Q: What is the target, and what is the starting design?

A: The target is a glutaredoxin from Haloferax: MADEQPAITLYRLQACPFCERVVRTLDEQGLAYQSRFVEPMHSDRNVVKRVSGKRSVPAIVDDNTGVTMSESANIVDYLEHTYGEGA

The binder is a nanobody: QVQLVESGGGLVQPGGSLRLSCAASGFVLYILTMGWYRQAPGKQRELVARFYFYYGADYADSVKGRFTISGDNAKNTVYLQMNSLKPEDTAVYYCNAGEYSESYDEPGPQYWGQGTQVTVSS

The predicted pose of the binder on its target:
Amino acid sequence: MADEQPAITLYRLQACPFCERVVRTLDEQGLAYQSRFVEPMHSDRNVVKRVSGKRSVPAIVDDNTGVTMSESANIVDYLEHTYGEGA
Amino acid sequence: QVQLVESGGGLVQPGGSLRLSCAASGFVLYILTMGWYRQAPGKQRELVARFYFYYGADYADSVKGRFTISGDNAKNTVYLQMNSLKPEDTAVYYCNAGEYSESYDEPGPQYWGQGTQVTVSS
Repeated sequence: MADEQPAITLYRLQACPFCERVVRTLDEQGLAYQSRFVEPMHSDRNVVKRVSGKRSVPAIVDDNTGVTMSESANIVDYLEHTYGEGA
Repeated sequence: QVQLVESGGGLVQPGGSLRLSCAASGFVLYILTMGWYRQAPGKQRELVARFYFYYGADYADSVKGRFTISGDNAKNTVYLQMNSLKPEDTAVYYCNAGEYSESYDEPGPQYWGQGTQVTVSS
């Protein structure tokens, strides 16, 4: 078990505005996370496919809650409801 | 609509050089790739070079060492420097751009330019 690893993992592409939206929300909520950058070629994104069922990013895995999900709007909504003000 | 604007094609003698450019314009959230394909008469369109913004470039074996693709991510523009041109390089060269959208669990939308003729003959 990687006790030193953050509980939240974000799968992302470099300079992707959808991924940056999630990063902004994580930062605003003070959440620890690690980034895993996926391969730029869609067919090579095997790890995120295995983890999330899709080769699309952003995708998160939240080991605190057991949640895995894709699409930045879904992820932002999840983070805000789970960790945000009034959660 | 995304539009690709190509320039730089023409007629050149064997051993010569040409530089192609292609700029993407229109509504674009994230262009992940731009590149060049070519099609000679009676042949299928083939990849020449592909540039992944922020990641690097790929080349067809037939052009390695002679062609160089480069990009300017601030301008959504790629350039293809074609050196040591051979008659076999004669083709219509098409710019291609691949957009990324998080909503697709497949490769994102592809856009194509109108093509520019490159002719290498003595």

Residues are numbered sequentially along each chain, without antibody numbering. Every structure and effect here comes from a prediction model, and real binding may differ.

Q: How does the nanobody sit?

A: Its CDR1 and CDR2 loops cover target residues Leu13 to Phe18, Pro40 and Met41. In CDR3, Tyr100 lies against target Leu13, Cys16, Phe18 and Val57, while Glu102 and Asp105 hydrogen-bond to target Ser72 and Arg55, respectively. This is the first baseline. All substitutions are in the binder, and only an improved design replaces the baseline.

Q: Could tyrosine 52 to tryptophan with tyrosine 55 to asparagine give a tighter hold?

A: No, the predicted hold is looser. These CDR2 tyrosines cover target Pro40, with Tyr52 also reaching Met41 and Tyr55 reaching Leu13 and Gln14. The new design cannot be placed reliably, so contacts offer no explanation.

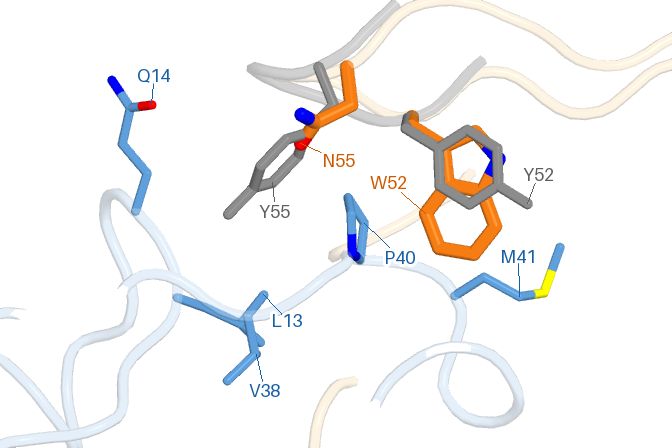
Tryptophan 52 and asparagine 55 near target Gln14, Pro40 and Met41, with old side chains gray, new ones orange and target residues blue. Only one of the repeated predictions is pictured each time, with dashes for its possible hydrogen bonds; only those that persist from model to model count as bonds in the text.

Q: What is the expected effect of tyrosine 52 to phenylalanine with tyrosine 100 to phenylalanine?

A: Essentially none. Both rings keep their nonpolar neighbors, although position 100 loses its hydrogen bond to the target's Val57 backbone. The hydroxyls appear dispensable here, and the baseline stays.

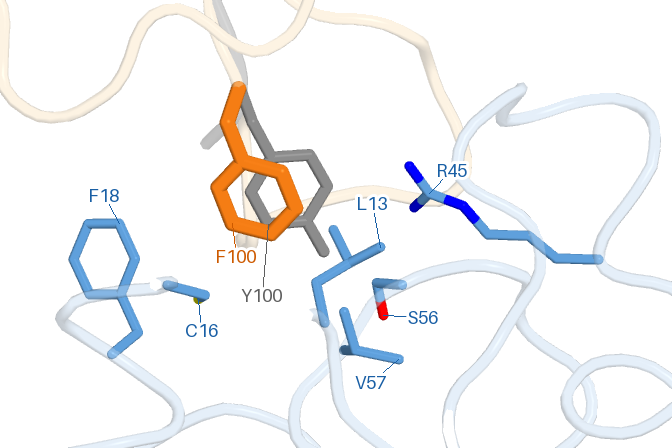
Tyrosine 100 to phenylalanine, beside target Leu13, Cys16, Phe18 and Val57.

Q: Tyrosine 30 to tryptophan, tyrosine 52 to tryptophan, tyrosine 100 to phenylalanine and serine 103 to histidine would impair recognition. True?

A: Not true; predicted recognition improves, making this the baseline. Trp30 trades a hydrogen bond to the target's Gln14 backbone for contact with Leu13, while still covering Ala15, Cys16 and Pro17. Trp52 and Phe100 keep their predecessors' packing, and His103 only grazes target Glu71. Broader nonpolar coverage may help, but no single substitution can be credited.

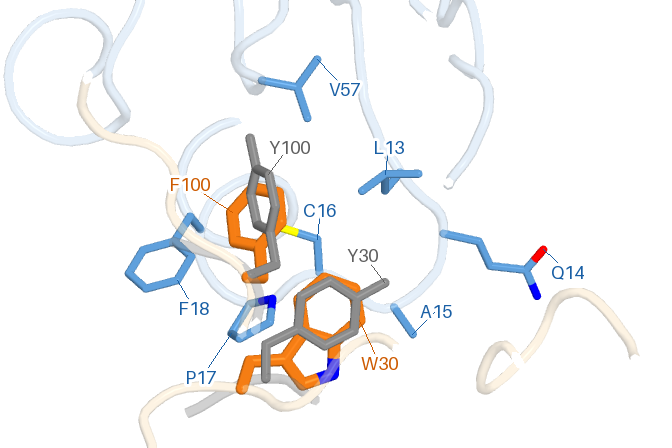
Tyrosine 30 to tryptophan and tyrosine 100 to phenylalanine, along target Leu13 to Phe18.

Q: Could tyrosine 55 to phenylalanine, glutamate 102 to tyrosine, tyrosine 104 to arginine and glutamate 106 to aspartate tighten the hold?

A: No, a far looser hold is predicted, with no dependable placement. Glu102's hydrogen bonds to target Ser72 may be missed, and Arg104 brings positive charge toward the target's Lys54 and Arg55. Either could contribute.

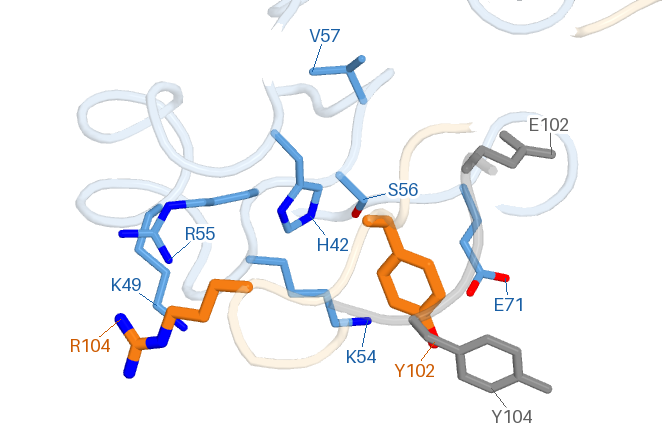
Glutamate 102 to tyrosine and tyrosine 104 to arginine, overlaid on the earlier arrangement with target Arg55, Ser56 and Glu71.

Q: What should I expect from arginine 50 to phenylalanine, tyrosine 55 to arginine, phenylalanine 100 to leucine and aspartate 105 to glutamate?

A: Greatly diminished binding is expected, and the model settles on no arrangement. Leucine may fill Phe100's nonpolar site less well, and the longer glutamate may misalign Asp105's baseline salt bridge to target Lys49. The four effects cannot be separated.

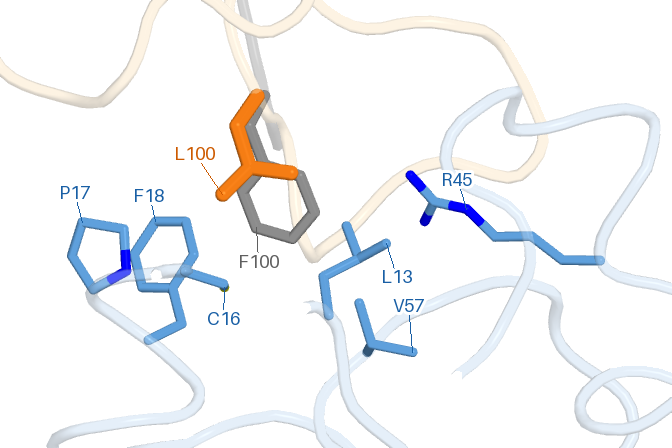
Phenylalanine 100 to leucine, among target Leu13, Cys16, Phe18 and Val57.

Q: Phenylalanine 100 to alanine with aspartate 105 to asparagine would impair recognition. True?

A: True, severely, according to the prediction, which finds no reliable fit. Alanine removes the ring lying against target Phe18 and Val57, and asparagine removes the charge paired with target Lys49. Either loss could be responsible.

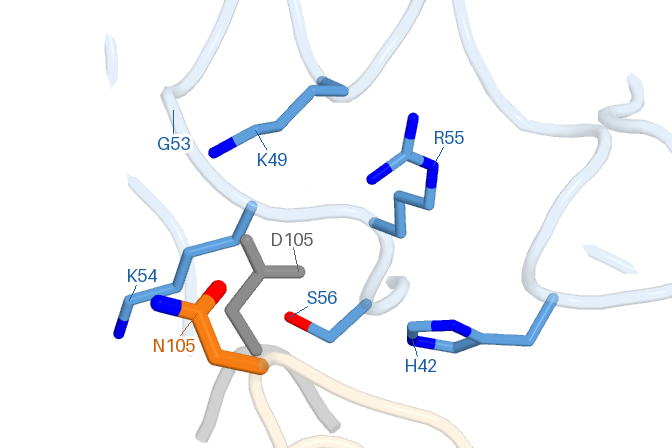
Aspartate 105 to asparagine, near target Lys49, Lys54 and Arg55.

Q: Could tyrosine 55 to arginine, phenylalanine 100 to tyrosine, tyrosine 104 to asparagine and proline 107 to leucine strengthen the grip?

A: No, the modelled grip is much weaker and the placement uncertain. Tyr100 is accommodated in the starting design, so suspicion leans toward the others, including the loss of rigid Pro107 against target His42.

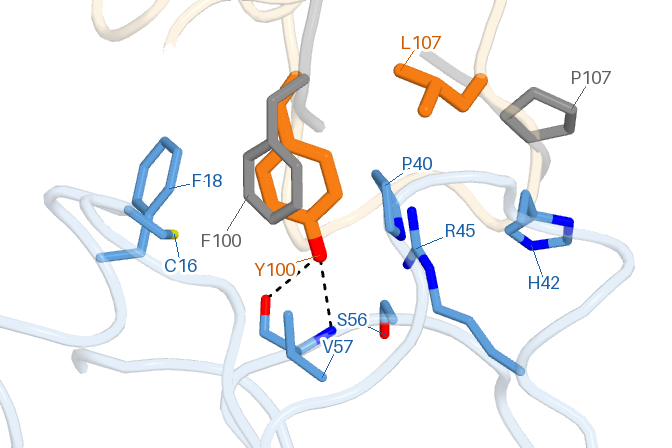
Phenylalanine 100 to tyrosine and proline 107 to leucine, with target Phe18, His42 and Val57.

Q: Briefly, what does tyrosine 55 to asparagine do alone?

A: It is expected to leave binding about the same, so it is not kept. Asn55 gives up target Leu13 but retains Pro40 and the hydrogen bond to Gln14's backbone, while binder Tyr54 gains contact with Gln14. A ring seems unnecessary at 55.

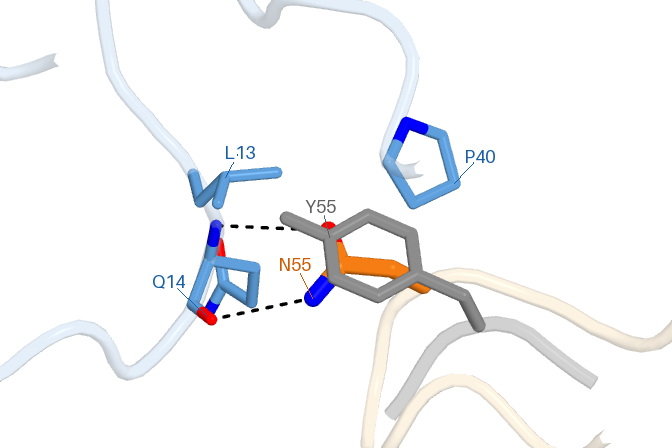
Tyrosine 55 to asparagine, beside target Leu13, Gln14 and Pro40.

Q: Tryptophan 30 to histidine, phenylalanine 100 to tyrosine, tyrosine 104 to phenylalanine and aspartate 105 to phenylalanine would impair recognition. True?

A: True, predicted recognition suffers, and the binder shifts. His30 reaches only target Pro17, and Tyr100 leaves Phe18 and Val57 for the Leu13 to Pro17 stretch. Phe104 gains a backbone hydrogen bond with target Arg55, but Phe105 cannot pair with Lys49. Binder Glu102 also ends up near the like-charged target Glu71, which may add to the cost.

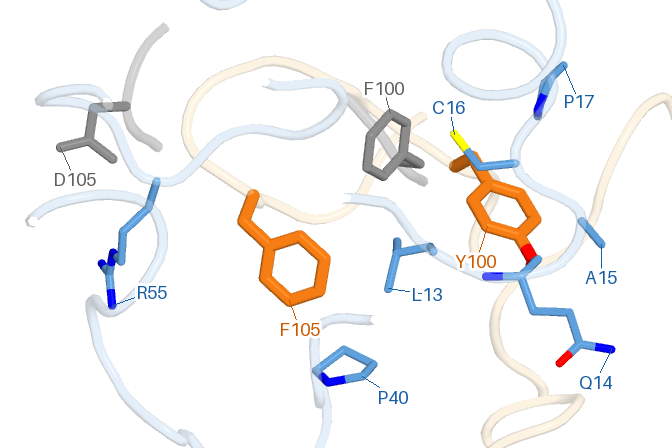
Phenylalanine 100 to tyrosine and aspartate 105 to phenylalanine, with target Gln14, Pro17 and Arg55.

Q: Could leucine 29 to phenylalanine, tyrosine 55 to phenylalanine, phenylalanine 100 to asparagine and proline 107 to aspartate give a firmer hold?

A: No, the computed hold is far looser, without a trustworthy structure. Leu29 and Phe100 both rest on target Phe18 in the baseline. Small, polar asparagine probably suits that greasy surface poorly, though it is only one suspect.

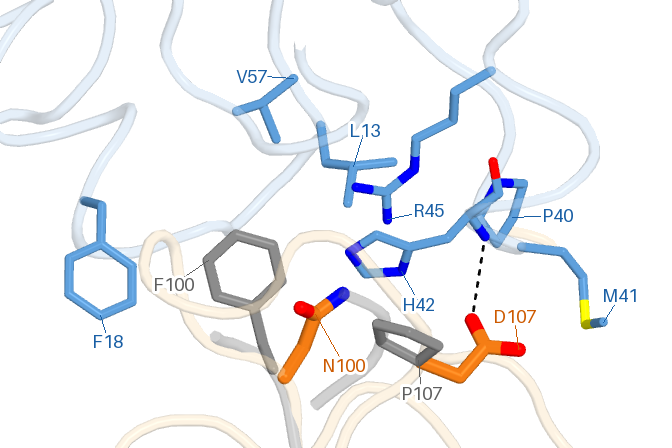
Phenylalanine 100 to asparagine and proline 107 to aspartate, with target Phe18, His42 and Val57.

Q: How is tyrosine 54 to glycine with tyrosine 55 to asparagine expected to affect binding?

A: It is expected to enhance binding, and both carry forward. Gly54 gives up the tyrosine's contact with target Ala15, while Asn55 lies against Gln14 and Pro40 and keeps the backbone hydrogen bond. Since Asn55 alone is neutral, the gain points to glycine or the pairing, perhaps through reduced crowding.

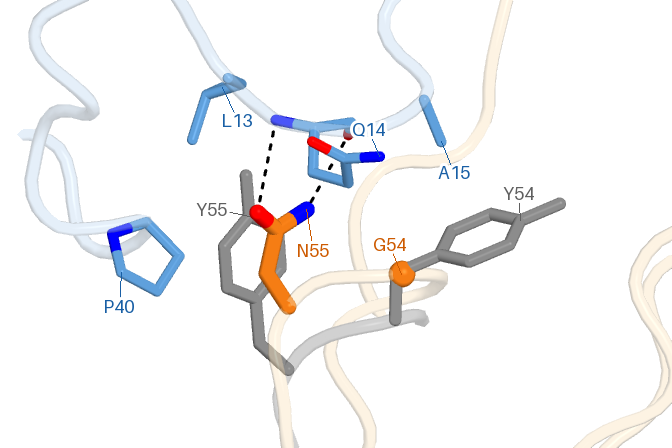
Tyrosine 54 to glycine and tyrosine 55 to asparagine, beside target Gln14, Ala15 and Pro40.

Q: Threonine 33 to tyrosine with tyrosine 104 to phenylalanine would impair recognition. True?

A: Not true; the model favors this design, which becomes the baseline. Position 33 has no steady target contact before or after, Phe104 merely brushes target His42 and Ser56, and binder Leu32 loses target Leu13. The contacts do not explain the gain.

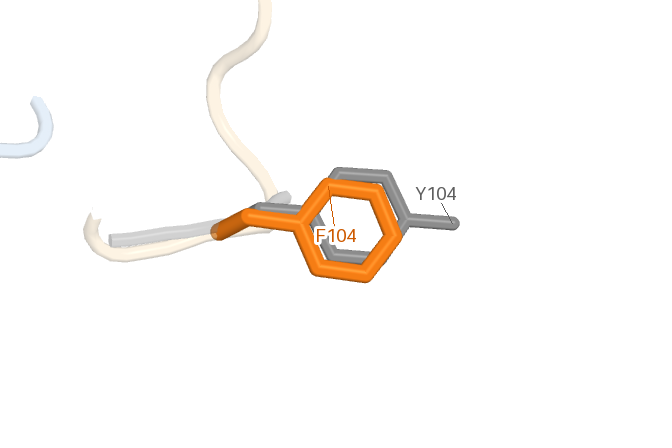
Tyrosine 104 to phenylalanine, with no target residue close enough to draw.

Q: Could tryptophan 52 to phenylalanine with glutamate 102 to tyrosine tighten the hold?

A: No, it is predicted to loosen greatly. Phe52 still covers target Pro40 and Met41, but Tyr102 retains only Phe18, losing Glu71 and both hydrogen bonds to Ser72. Binder Leu29 and His103 also lose contacts, and gains at target Met41 and His42 do not compensate. Position 102 is the likelier cause.

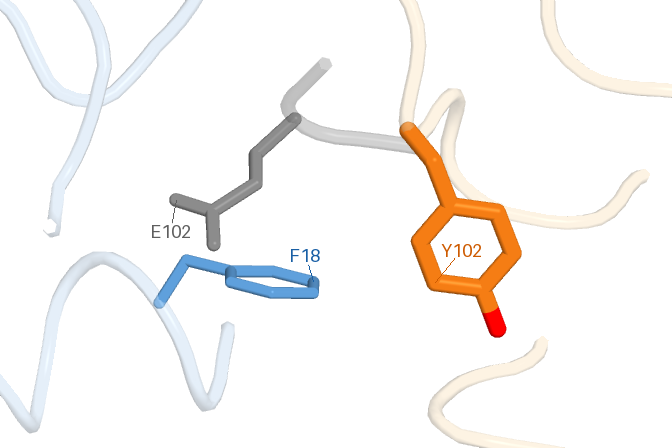
Glutamate 102 to tyrosine beside target Phe18, with the old binder overlaid on the new arrangement.

Q: What is the expected effect of glycine 54 to serine?

A: Enhanced binding is expected, so serine joins the baseline. Where glycine only skims target Gln14 and Ala15, serine rests against Leu13. That small added contact may outweigh binder Asn55 losing its Gln14 hydrogen bond and Pro40 contact.

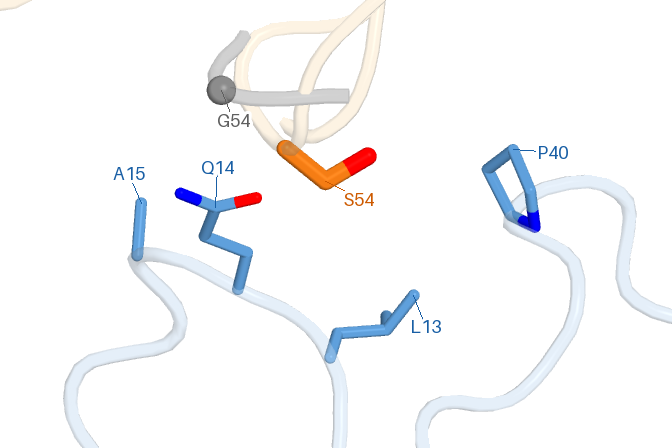
Glycine 54 to serine, near target Leu13, Gln14 and Ala15.

Q: Tryptophan 30 to isoleucine with glutamate 106 to threonine would impair recognition. True?

A: True, predicted recognition falls sharply, and no convincing complex emerges. Glu106 hardly meets target His42, whereas Trp30 spans Leu13, Ala15, Cys16 and Pro17. Losing that broad, flat ring is the more plausible cause.

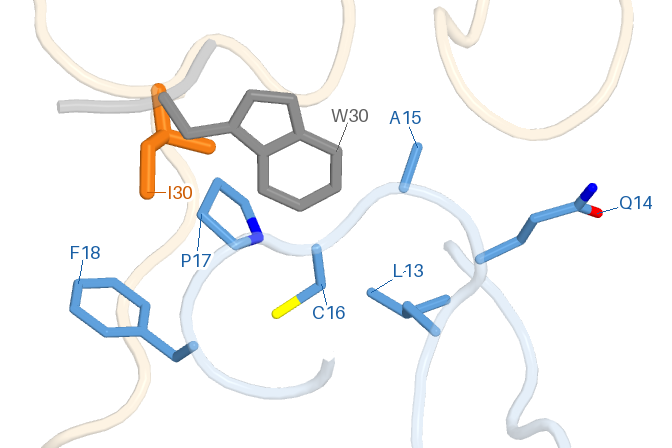
Tryptophan 30 to isoleucine, along target Leu13 to Phe18.

Q: Could tryptophan 30 to phenylalanine with phenylalanine 100 to tyrosine give a tighter hold?

A: No, a much looser one is predicted. Both positions lose target Leu13, and Tyr100 trades packing against Val57 for a hydrogen bond to its backbone. Binder His103 also loses packing with target Glu71. Reduced nonpolar coverage may cost more than the new bond repays.

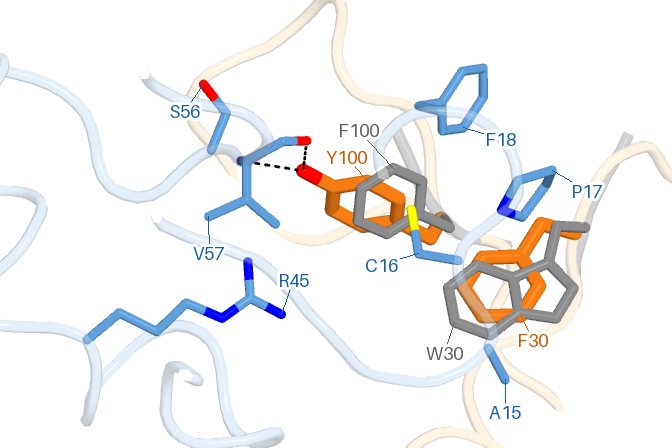
Tryptophan 30 to phenylalanine and phenylalanine 100 to tyrosine, with target Cys16, Pro17, Phe18 and Val57.

Q: What should I expect from serine 54 to arginine with glutamate 102 to arginine?

A: Much diminished binding is expected, with no credible placement. Arginine puts a long, charged side chain where Ser54 meets target Leu13. At 102 it replaces a hydrogen-bond acceptor with a donor, probably a poor match for target Ser72.

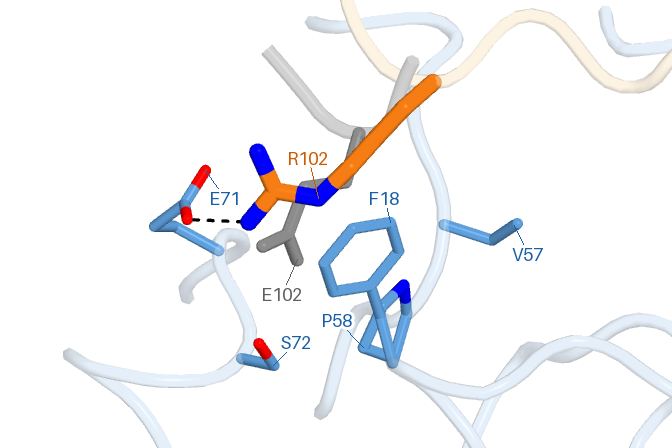
Glutamate 102 to arginine, near target Phe18, Glu71 and Ser72.

Q: Which design is best overall?

A: The one made by glycine 54 to serine: QVQLVESGGGLVQPGGSLRLSCAASGFVLWILYMGWYRQAPGKQRELVARFWFSNGADYADSVKGRFTISGDNAKNTVYLQMNSLKPEDTAVYYCNAGEFSEHFDEPGPQYWGQGTQVTVSS

It carries Trp30, Tyr33, Trp52, Ser54, Asn55, Phe100, His103 and Phe104. Its predicted binding is far better than the start's, and its interface is modelled with confidence.

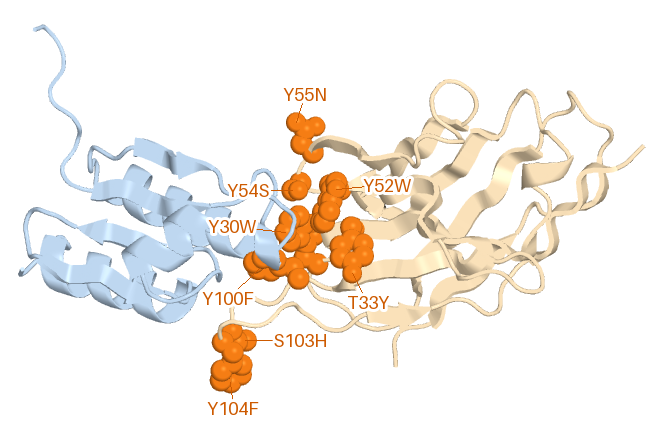
The final complex, with the target pale blue, the binder pale orange and substituted side chains as orange spheres.

Q: What does this target want from a binder?

A: The predictions favor broad rings on its nonpolar surface: Trp30 over target Leu13 and Ala15 to Pro17, Phe100 against Leu13, Cys16, Phe18 and Val57, and an aromatic at 52 over Pro40 and Met41. Binder Leu29 and Pro107 add contact with target Phe18 and His42, and a small serine at 54 suits target Leu13.

They also favor specific polar partners: binder Glu102 for target Ser72, His103 for Glu71, and Asp105 for Lys49 and the Arg55 backbone. They argue against shrinking the ring at 30, putting a nonaromatic residue at 100, or replacing Glu102 or Asp105, although each of those warnings comes from designs with several substitutions.